The target is an antitoxin protein containing an Xre/MbcA/ParS-like toxin-binding domain. Its binding site is assembled from helices, loops and strands, with many aromatic and aliphatic side chains and a scattering of charges. The binder is a helical miniprotein of 72 residues. All structures and changes in binding described here come from computation, not from measurement.

Target sequence: MKPNWAYVWEYTYPDTEDRTSTFFPLTVSEFVSYIGFAPEEVDARALEETKVDRNVVPLKDPFVKHAPTMPSFVAPSDTELREMWRAHRDPEVRRLILEIVMLRKSLVKIMDWWETWDRNAKDKGELGGPLGPFHRLLHLLRDEMRRAGMY

Starting binder sequence: SSRVLNVLRRILRTLQEMLHEAKKSGASPEAVRFLERQIMLVEYMIIQAAKNPDFKREMAKILGVSDDDDDQ

Structure prediction before any mutation:
Amino acid sequence: MKPNWAYVWEYTYPDTEDRTSTFFPLTVSEFVSYIGFAPEEVDARALEETKVDRNVVPLKDPFVKHAPTMPSFVAPSDTELREMWRAHRDPEVRRLILEIVMLRKSLVKIMDWWETWDRNAKDKGELGGPLGPFHRLLHLLRDEMRRAGMY
Amino acid sequence: SSRVLNVLRRILRTLQEMLHEAKKSGASPEAVRFLERQIMLVEYMIIQAAKNPDFKREMAKILGVSDDDDDQ
Repeated sequence: MKPNWAYVWEYTYPDTEDRTSTFFPLTVSEFVSYIGFAPEEVDARALEETKVDRNVVPLKDPFVKHAPTMPSFVAPSDTELREMWRAHRDPEVRRLILEIVMLRKSLVKIMDWWETWDRNAKDKGELGGPLGPFHRLLHLLRDEMRRAGMY
Repeated sequence: SSRVLNVLRRILRTLQEMLHEAKKSGASPEAVRFLERQIMLVEYMIIQAAKNPDFKREMAKILGVSDDDDDQ
């Protein structure tokens, strides 16, 4: 079977000067589908050092769920975390509590930022507004935060 | 051309603009990493929707657009 070479691609959209790259190694066919332009229109360059054979190394699925054996649990509230902090002087326990608090603060900041952007994008045709794709992605984010017990 | 792919590409472009503005305005590392992850996910969606009709159909449903890749 002949190799089907995939590469990380660097490119620049015609209306910008910012150079960016694909996250995944892509074949030429995959890159064309991804970008929606001919490669020369976006000054595309395949990075040879990233080469993989698609027939051997498939595209990694980022939607692979967490391990299916995660036990059911209820996420601790902020009040419960403060009580655990007071009850446990063990530095390793306290470090875990701090990590949870910091992660929750970061998620709040990300949600606030995303909501501001969603609001500002609502007049950008089909992307914005209550029925647009950005708003639907925001709801997926909110659902994940609810699962994590953050509201 | 496919309506699903065009919507996903527009989402990609908007996320890339958001990332650029976030970096320029000094947004937190967490916000930047979140946007980068969303770009990665949309990149995967475009690739899969282009070559997997079942995935494309599910994406059309989620996005609220027609799966009208009219190949006749």

Helix 1 of the binder lies between target Y13 and D15 on one side and target W117, P133 and F134 on the other. Helix 2 covers target F23, F24, Y34 and the loop from L59 to F63. Each design is made from the best design so far, initially the starting sequence.

The first design combines L15Y in helix 1, where leucine rests on target F134, with I46L in helix 2, where isoleucine rests on target Y34. The pair leaves predicted binding essentially unchanged and is not kept. The tyrosine hydrogen-bonds to the backbone of target P133 and F134, while the new leucine only grazes target S33 and Y34. A gain may offset a loss, but neither mutation is tested alone.

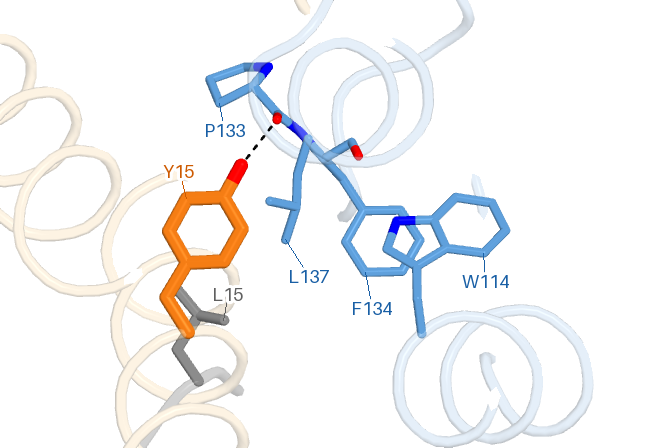
L15Y near target W114, P133, F134 and L137, with the old side chain in gray, the new one in orange and target residues in blue. Only one of the repeated predictions is pictured each time, with dashes for its possible hydrogen bonds; the discussion ignores those that don't recur across predictions.

I46Y puts an aromatic ring in place of that same isoleucine against target Y34. When it is introduced, predicted binding declines sharply, and the binder has no reliable placement. The position seems to have room for an aliphatic side chain such as leucine, but not for the longer, rigid tyrosine.

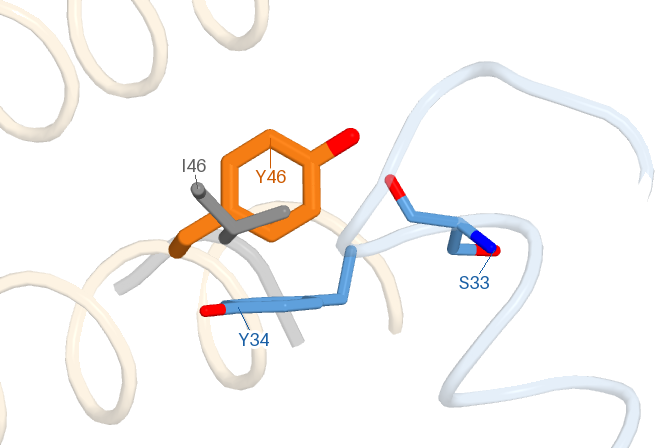
I46Y beside target S33 and Y34, with the variant superimposed on the earlier pose.

M45Q replaces a helix 2 methionine that lies against target F63. Of the variant and the best design so far, neither is predicted to be the better binder. Glutamine finds no lasting partner, and binder L41 and Y44 lose their contacts with target P62 and F63, respectively. This edge of the interface apparently contributes little.

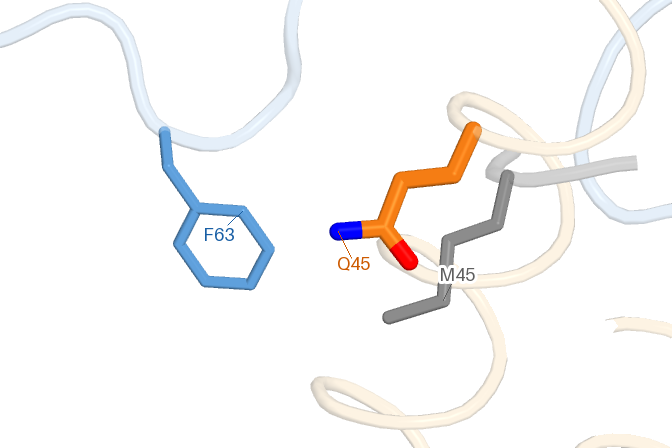
M45Q beside target F63.

E21D shortens a helix 1 acid that has no consistent contact with the target. The modelled binder performs like the best design so far. Aspartate is equally unengaged, as suits a conservative change, and binder M18 parts from target F134 without evident cost.

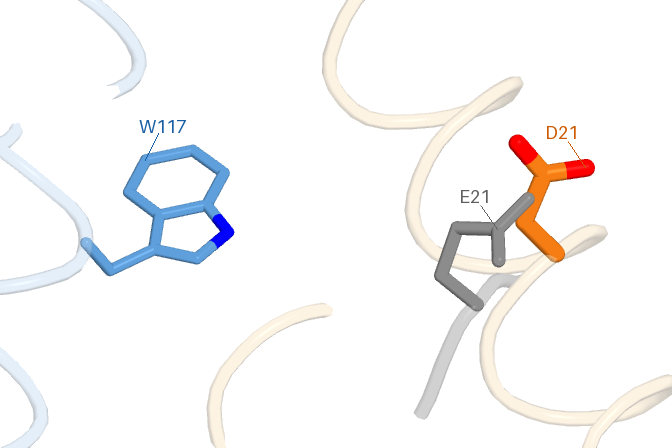
E21D near target W117.

The next design pairs Q16L with I62T. Binder Q16, in helix 1, hydrogen-bonds to target Y11 and Y13 and lies against the latter, while I62, in helix 3, brushes target R136. The variant ties with the best design so far on predicted affinity. Leucine keeps the packing without the hydrogen bonds, and threonine makes no regular contact. The binder shifts, bringing its H20 onto target T16 and its E17 near the like charge of target D15. The glutamine's hydrogen bonds appear dispensable.

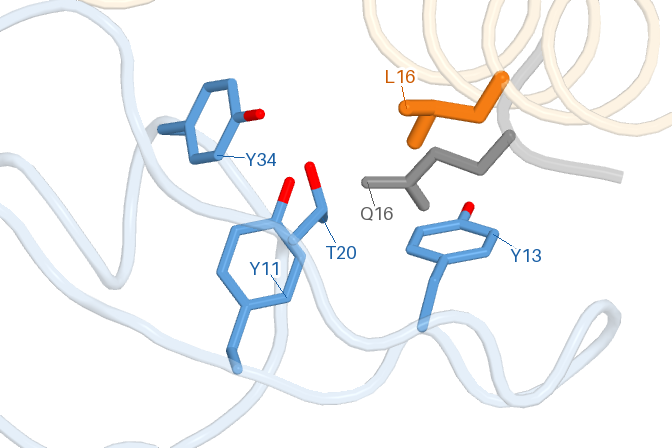
Q16L among target Y11, Y13, T20 and Y34.

L35F and E43Y both alter helix 2. Binder L35 has no settled partner, whereas E43 fits among target T22, F23, F24 and Y34 and hydrogen-bonds to the backbone of both phenylalanines. Together the mutations greatly weaken predicted binding, leaving no dependable model of the complex. A ring crowding the glutamate's niche is a plausible cause, although L35F may share responsibility.

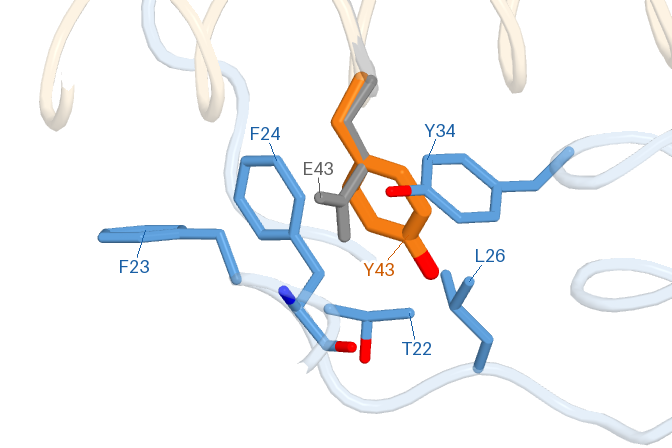
E43Y among target T22, F23, F24, L26 and Y34, with the variant superimposed on the earlier pose.

E43W replaces the same backbone-bound glutamate, this time alongside I62Q at the light contact with target R136. With both introduced, predicted binding falls steeply and the binder's position becomes uncertain. Tryptophan is bulky and cannot accept hydrogen bonds as a carboxylate does, which makes it the likelier cause, though it is not isolated.

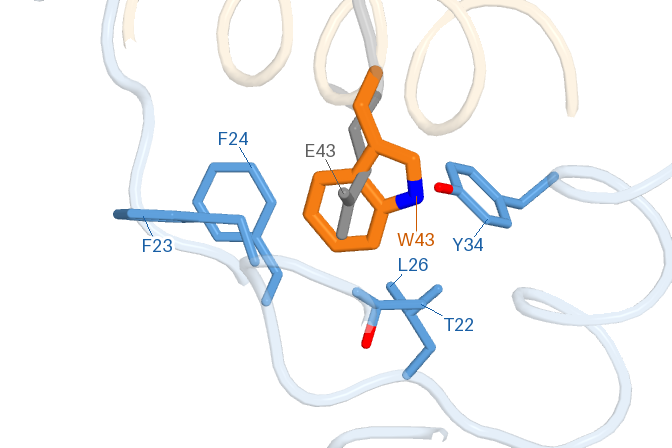
E43W among target T22, F23, F24, L26 and Y34, with the variant superimposed on the earlier pose.

E43Q, made alone, keeps the shape of the side chain that reaches target F23 and F24 but removes its charge. Of the two, the best design so far is the better predicted binder. Glutamine retains the hydrogen bond to target F23 but not the one to F24, and binder Y44 also loses its contact with that residue. A carboxylate offers two acceptor oxygens to neighbouring backbone NH groups, an arrangement that an amide probably cannot reproduce.

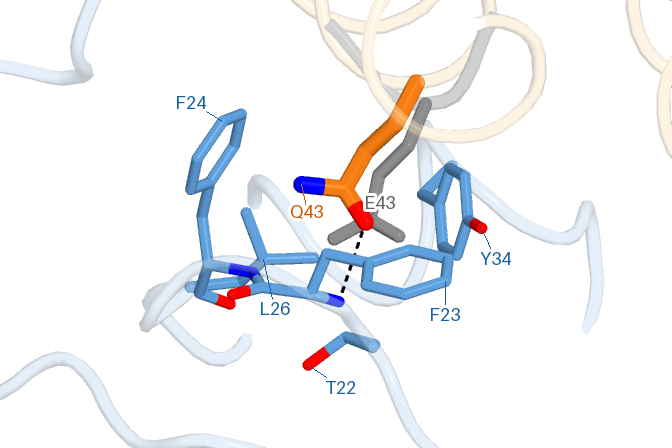
E43Q among target T22, F23, F24, L26 and Y34.

V7I enlarges a helix 1 valine that skims target E126, and M40Q replaces a helix 2 methionine lying across target F23, F24 and P62. In the prediction, this binder underperforms the best design so far. Isoleucine reaches target L127 and P133, while glutamine keeps only target F23. A polar amide probably suits this nonpolar patch poorly, though the added bulk at position 7 could also count against the design.

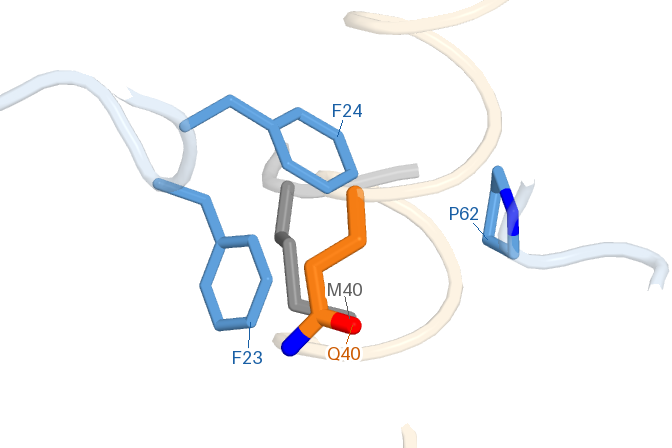
M40Q beside target F23, F24 and P62.

T14M lengthens a helix 1 residue that touches target F134. On computed affinity, the variant is level with the best design so far. Methionine settles on target W117 instead, apparently trading one aromatic partner for another of similar worth.

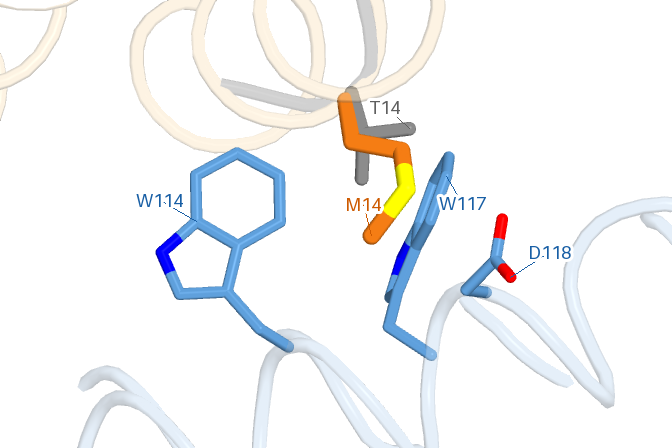
T14M near target W114, W117 and D118, with the old binder superimposed on the new pose.

M40D places a short acid where methionine spans target F23, F24 and P62. It severely weakens predicted binding, and no trustworthy bound arrangement emerges. Burying a charge against rings means shedding water with little in return. Together with the glutamine design, this suggests that position 40 needs a hydrophobic side chain.

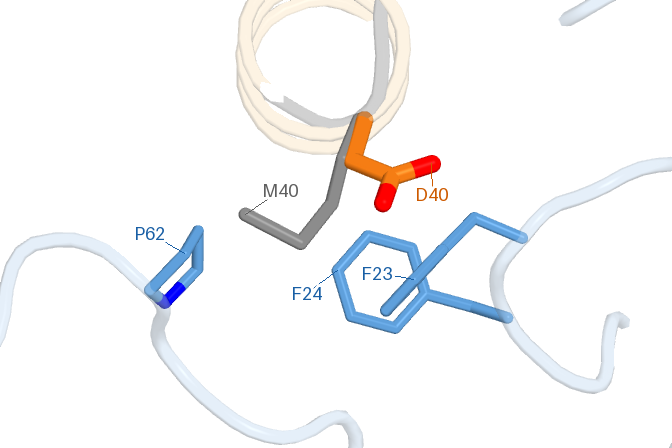
M40D beside target F23, F24 and P62, with the variant superimposed on the earlier pose.

V7A trims the valine that lightly touches target E126. When it is introduced into the still unaltered starting sequence, predicted binding improves, and the mutation is carried forward. Alanine has no persistent partner and binder M18 loses target F134, so the contacts do not explain the gain. Alanine favors a helix more than the beta-branched valine or isoleucine does, and may steady helix 1.

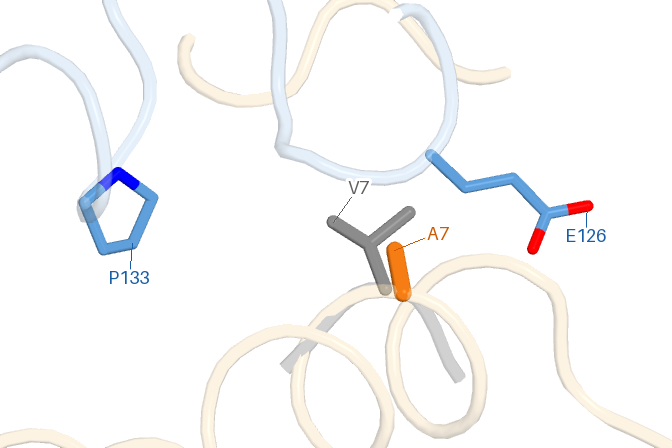
V7A near target E126 and P133.

R13L replaces a helix 1 arginine that lies on target Y13 and forms a salt bridge with target D15. Of the two designs, the variant is the better predicted binder, and R13L joins V7A. Leucine packs against both target residues, binder L12 gains target Y13, and binder H20 gains target T16. Meanwhile binder Q16 gives up its hydrogen bonds and T14 leaves target F134. Closer nonpolar packing around the tyrosine seems to be worth more than polar interactions that must compete with water.

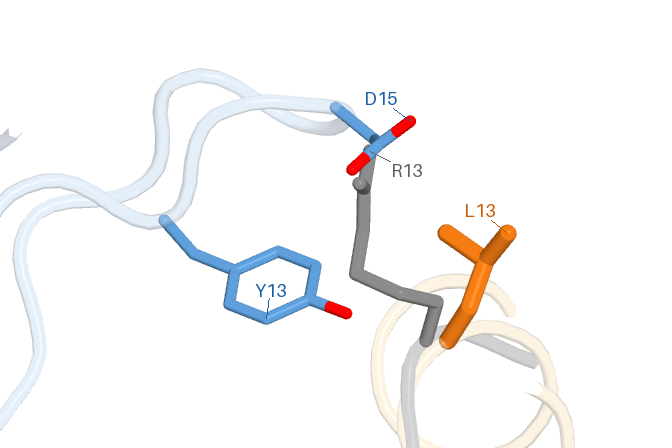
R13L beside target Y13 and D15, with the old binder superimposed on the new pose.

L13R returns arginine to the leucine's place against target Y13 and D15, while Q38K changes a helix 2 residue with no regular target contact. This binder is predicted to underperform the best design so far. The salt bridge and the hydrogen bonds of binder Q16 return, and the new contacts of binder L12 and H20 vanish. Since the lysine stays clear of the target, the reversal at position 13 is the likely cause.

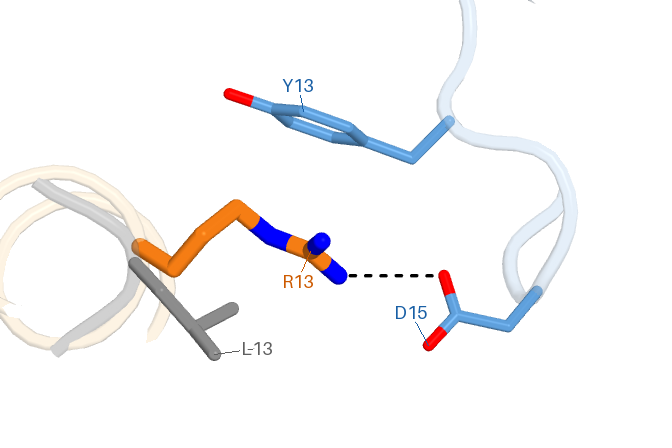
L13R beside target Y13 and D15, with the old binder superimposed on the new pose.

I39V removes a single carbon from a helix 2 isoleucine that now rests on target F23. The variant loses heavily on predicted affinity and cannot be placed with confidence. Isoleucine's extra reach may be needed to cover the ring, although that contact hardly accounts for so large an effect.

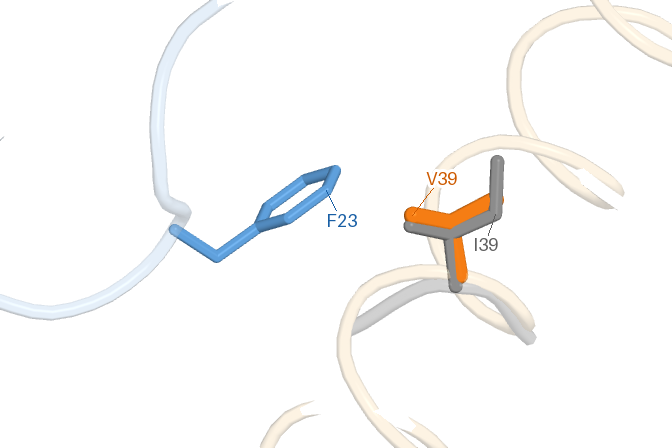
I39V beside target F23, with the variant superimposed on the earlier pose.

E43N substitutes a shorter, neutral amide for the glutamate bonded to the backbone of target F23 and F24. It weakens predicted binding drastically, with no well-defined complex to inspect. Glutamine lacks only the charge, whereas asparagine also lacks the length, which may explain its heavier penalty.

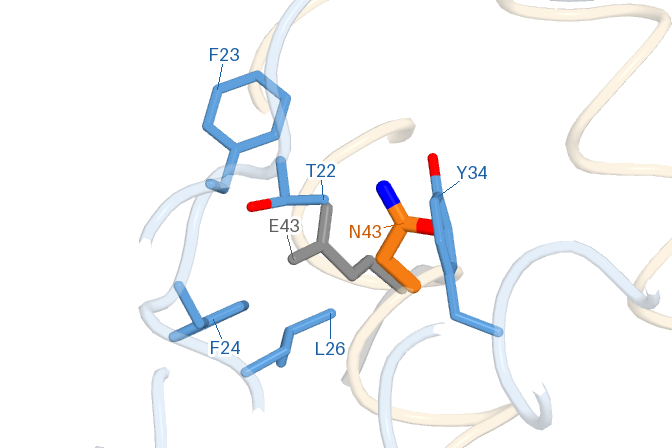
E43N among target T22, F23, F24, L26 and Y34, with the variant superimposed on the earlier pose.

A31V enlarges a helix 2 alanine that has no stable partner on the target. Predicted binding holds steady, and alanine is retained. Valine likewise remains unengaged. Elsewhere binder M18 meets target W117 and binder I62 meets target R136, seemingly to little advantage.

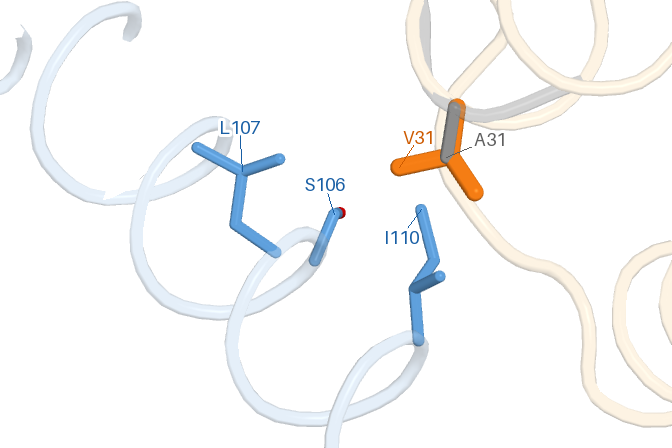
A31V near target S106, L107 and I110, with the old binder superimposed on the new pose.

E17A removes a helix 1 acid that grazes target T16, and I47V shortens a helix 2 residue set among target L26, E30, Y34 and L59. Between this variant and the best design so far, the prediction favors the variant, and both mutations are kept. Alanine lies against target W117, valine keeps the old partners except Y34, and binder T14 regains target F134. Removing an acid from the neighbourhood of target D15 may let helix 1 sit more comfortably, but the credit cannot be assigned to either mutation.

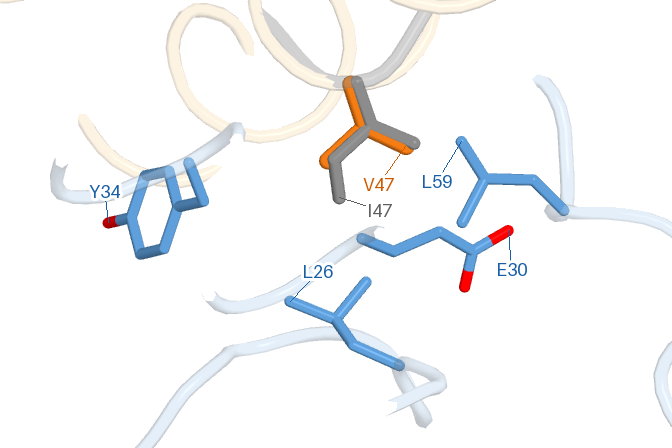
I47V among target L26, E30, Y34 and L59, with the old binder superimposed on the new pose.

I11V shortens a helix 1 isoleucine resting on target P133. The variant ties with the best design so far on expected affinity and is not adopted. Valine touches both target P133 and F134, so either branched side chain appears adequate here.

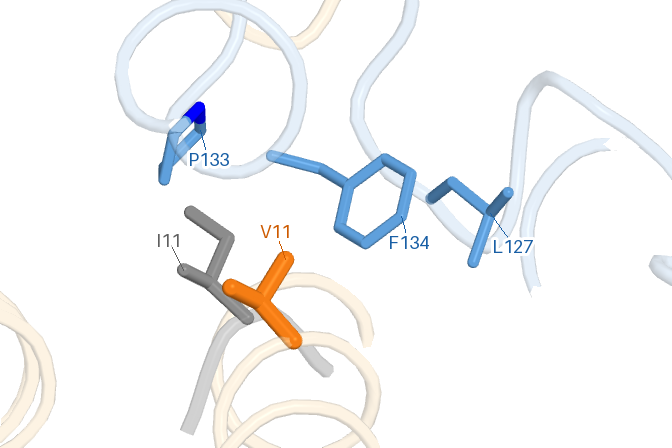
I11V near target L127, P133 and F134.

The best design overall carries V7A, R13L, E17A and I47V. It is predicted to bind far better than the starting design, and its interface is modelled with confidence.

Final binder sequence: SSRVLNALRRILLTLQAMLHEAKKSGASPEAVRFLERQIMLVEYMIVQAAKNPDFKREMAKILGVSDDDDDQ

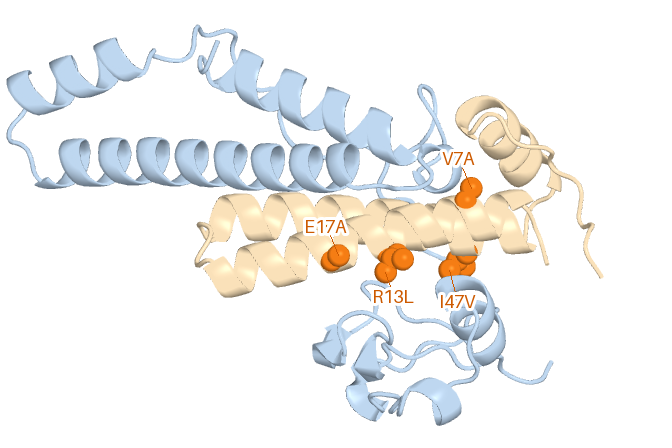
The final complex, with the target in pale blue, the binder in pale orange and the side chains changed by V7A, R13L, E17A and I47V as orange spheres.

The predictions favor a binder anchored by helix 2 around target F23, F24 and Y34. Binder position 43 calls for glutamate, whose length and carboxylate suit the target backbone; every design with an amide or an aromatic ring there fares worse. Around it, the preference is for well-fitted hydrophobic side chains: isoleucine rather than valine at 39, methionine rather than a polar or acidic residue at 40, and an aliphatic residue rather than tyrosine at 46. Valine serves at 47, at least alongside alanine at 17. Binder Y44, against the target loop from L59 to F63, and binder K51, paired with target E30, complete this face, though neither is tested by mutation.

Helix 1 is more forgiving, with changes at positions 11, 14, 15, 16 and 21 making little predicted difference. Here the predictions favor alanine at 7 and leucine at 13 against target Y13, even at the price of a salt bridge. The polar interaction they most clearly favor preserving is that of binder E43 with the target backbone, together with the nonpolar packing that surrounds it.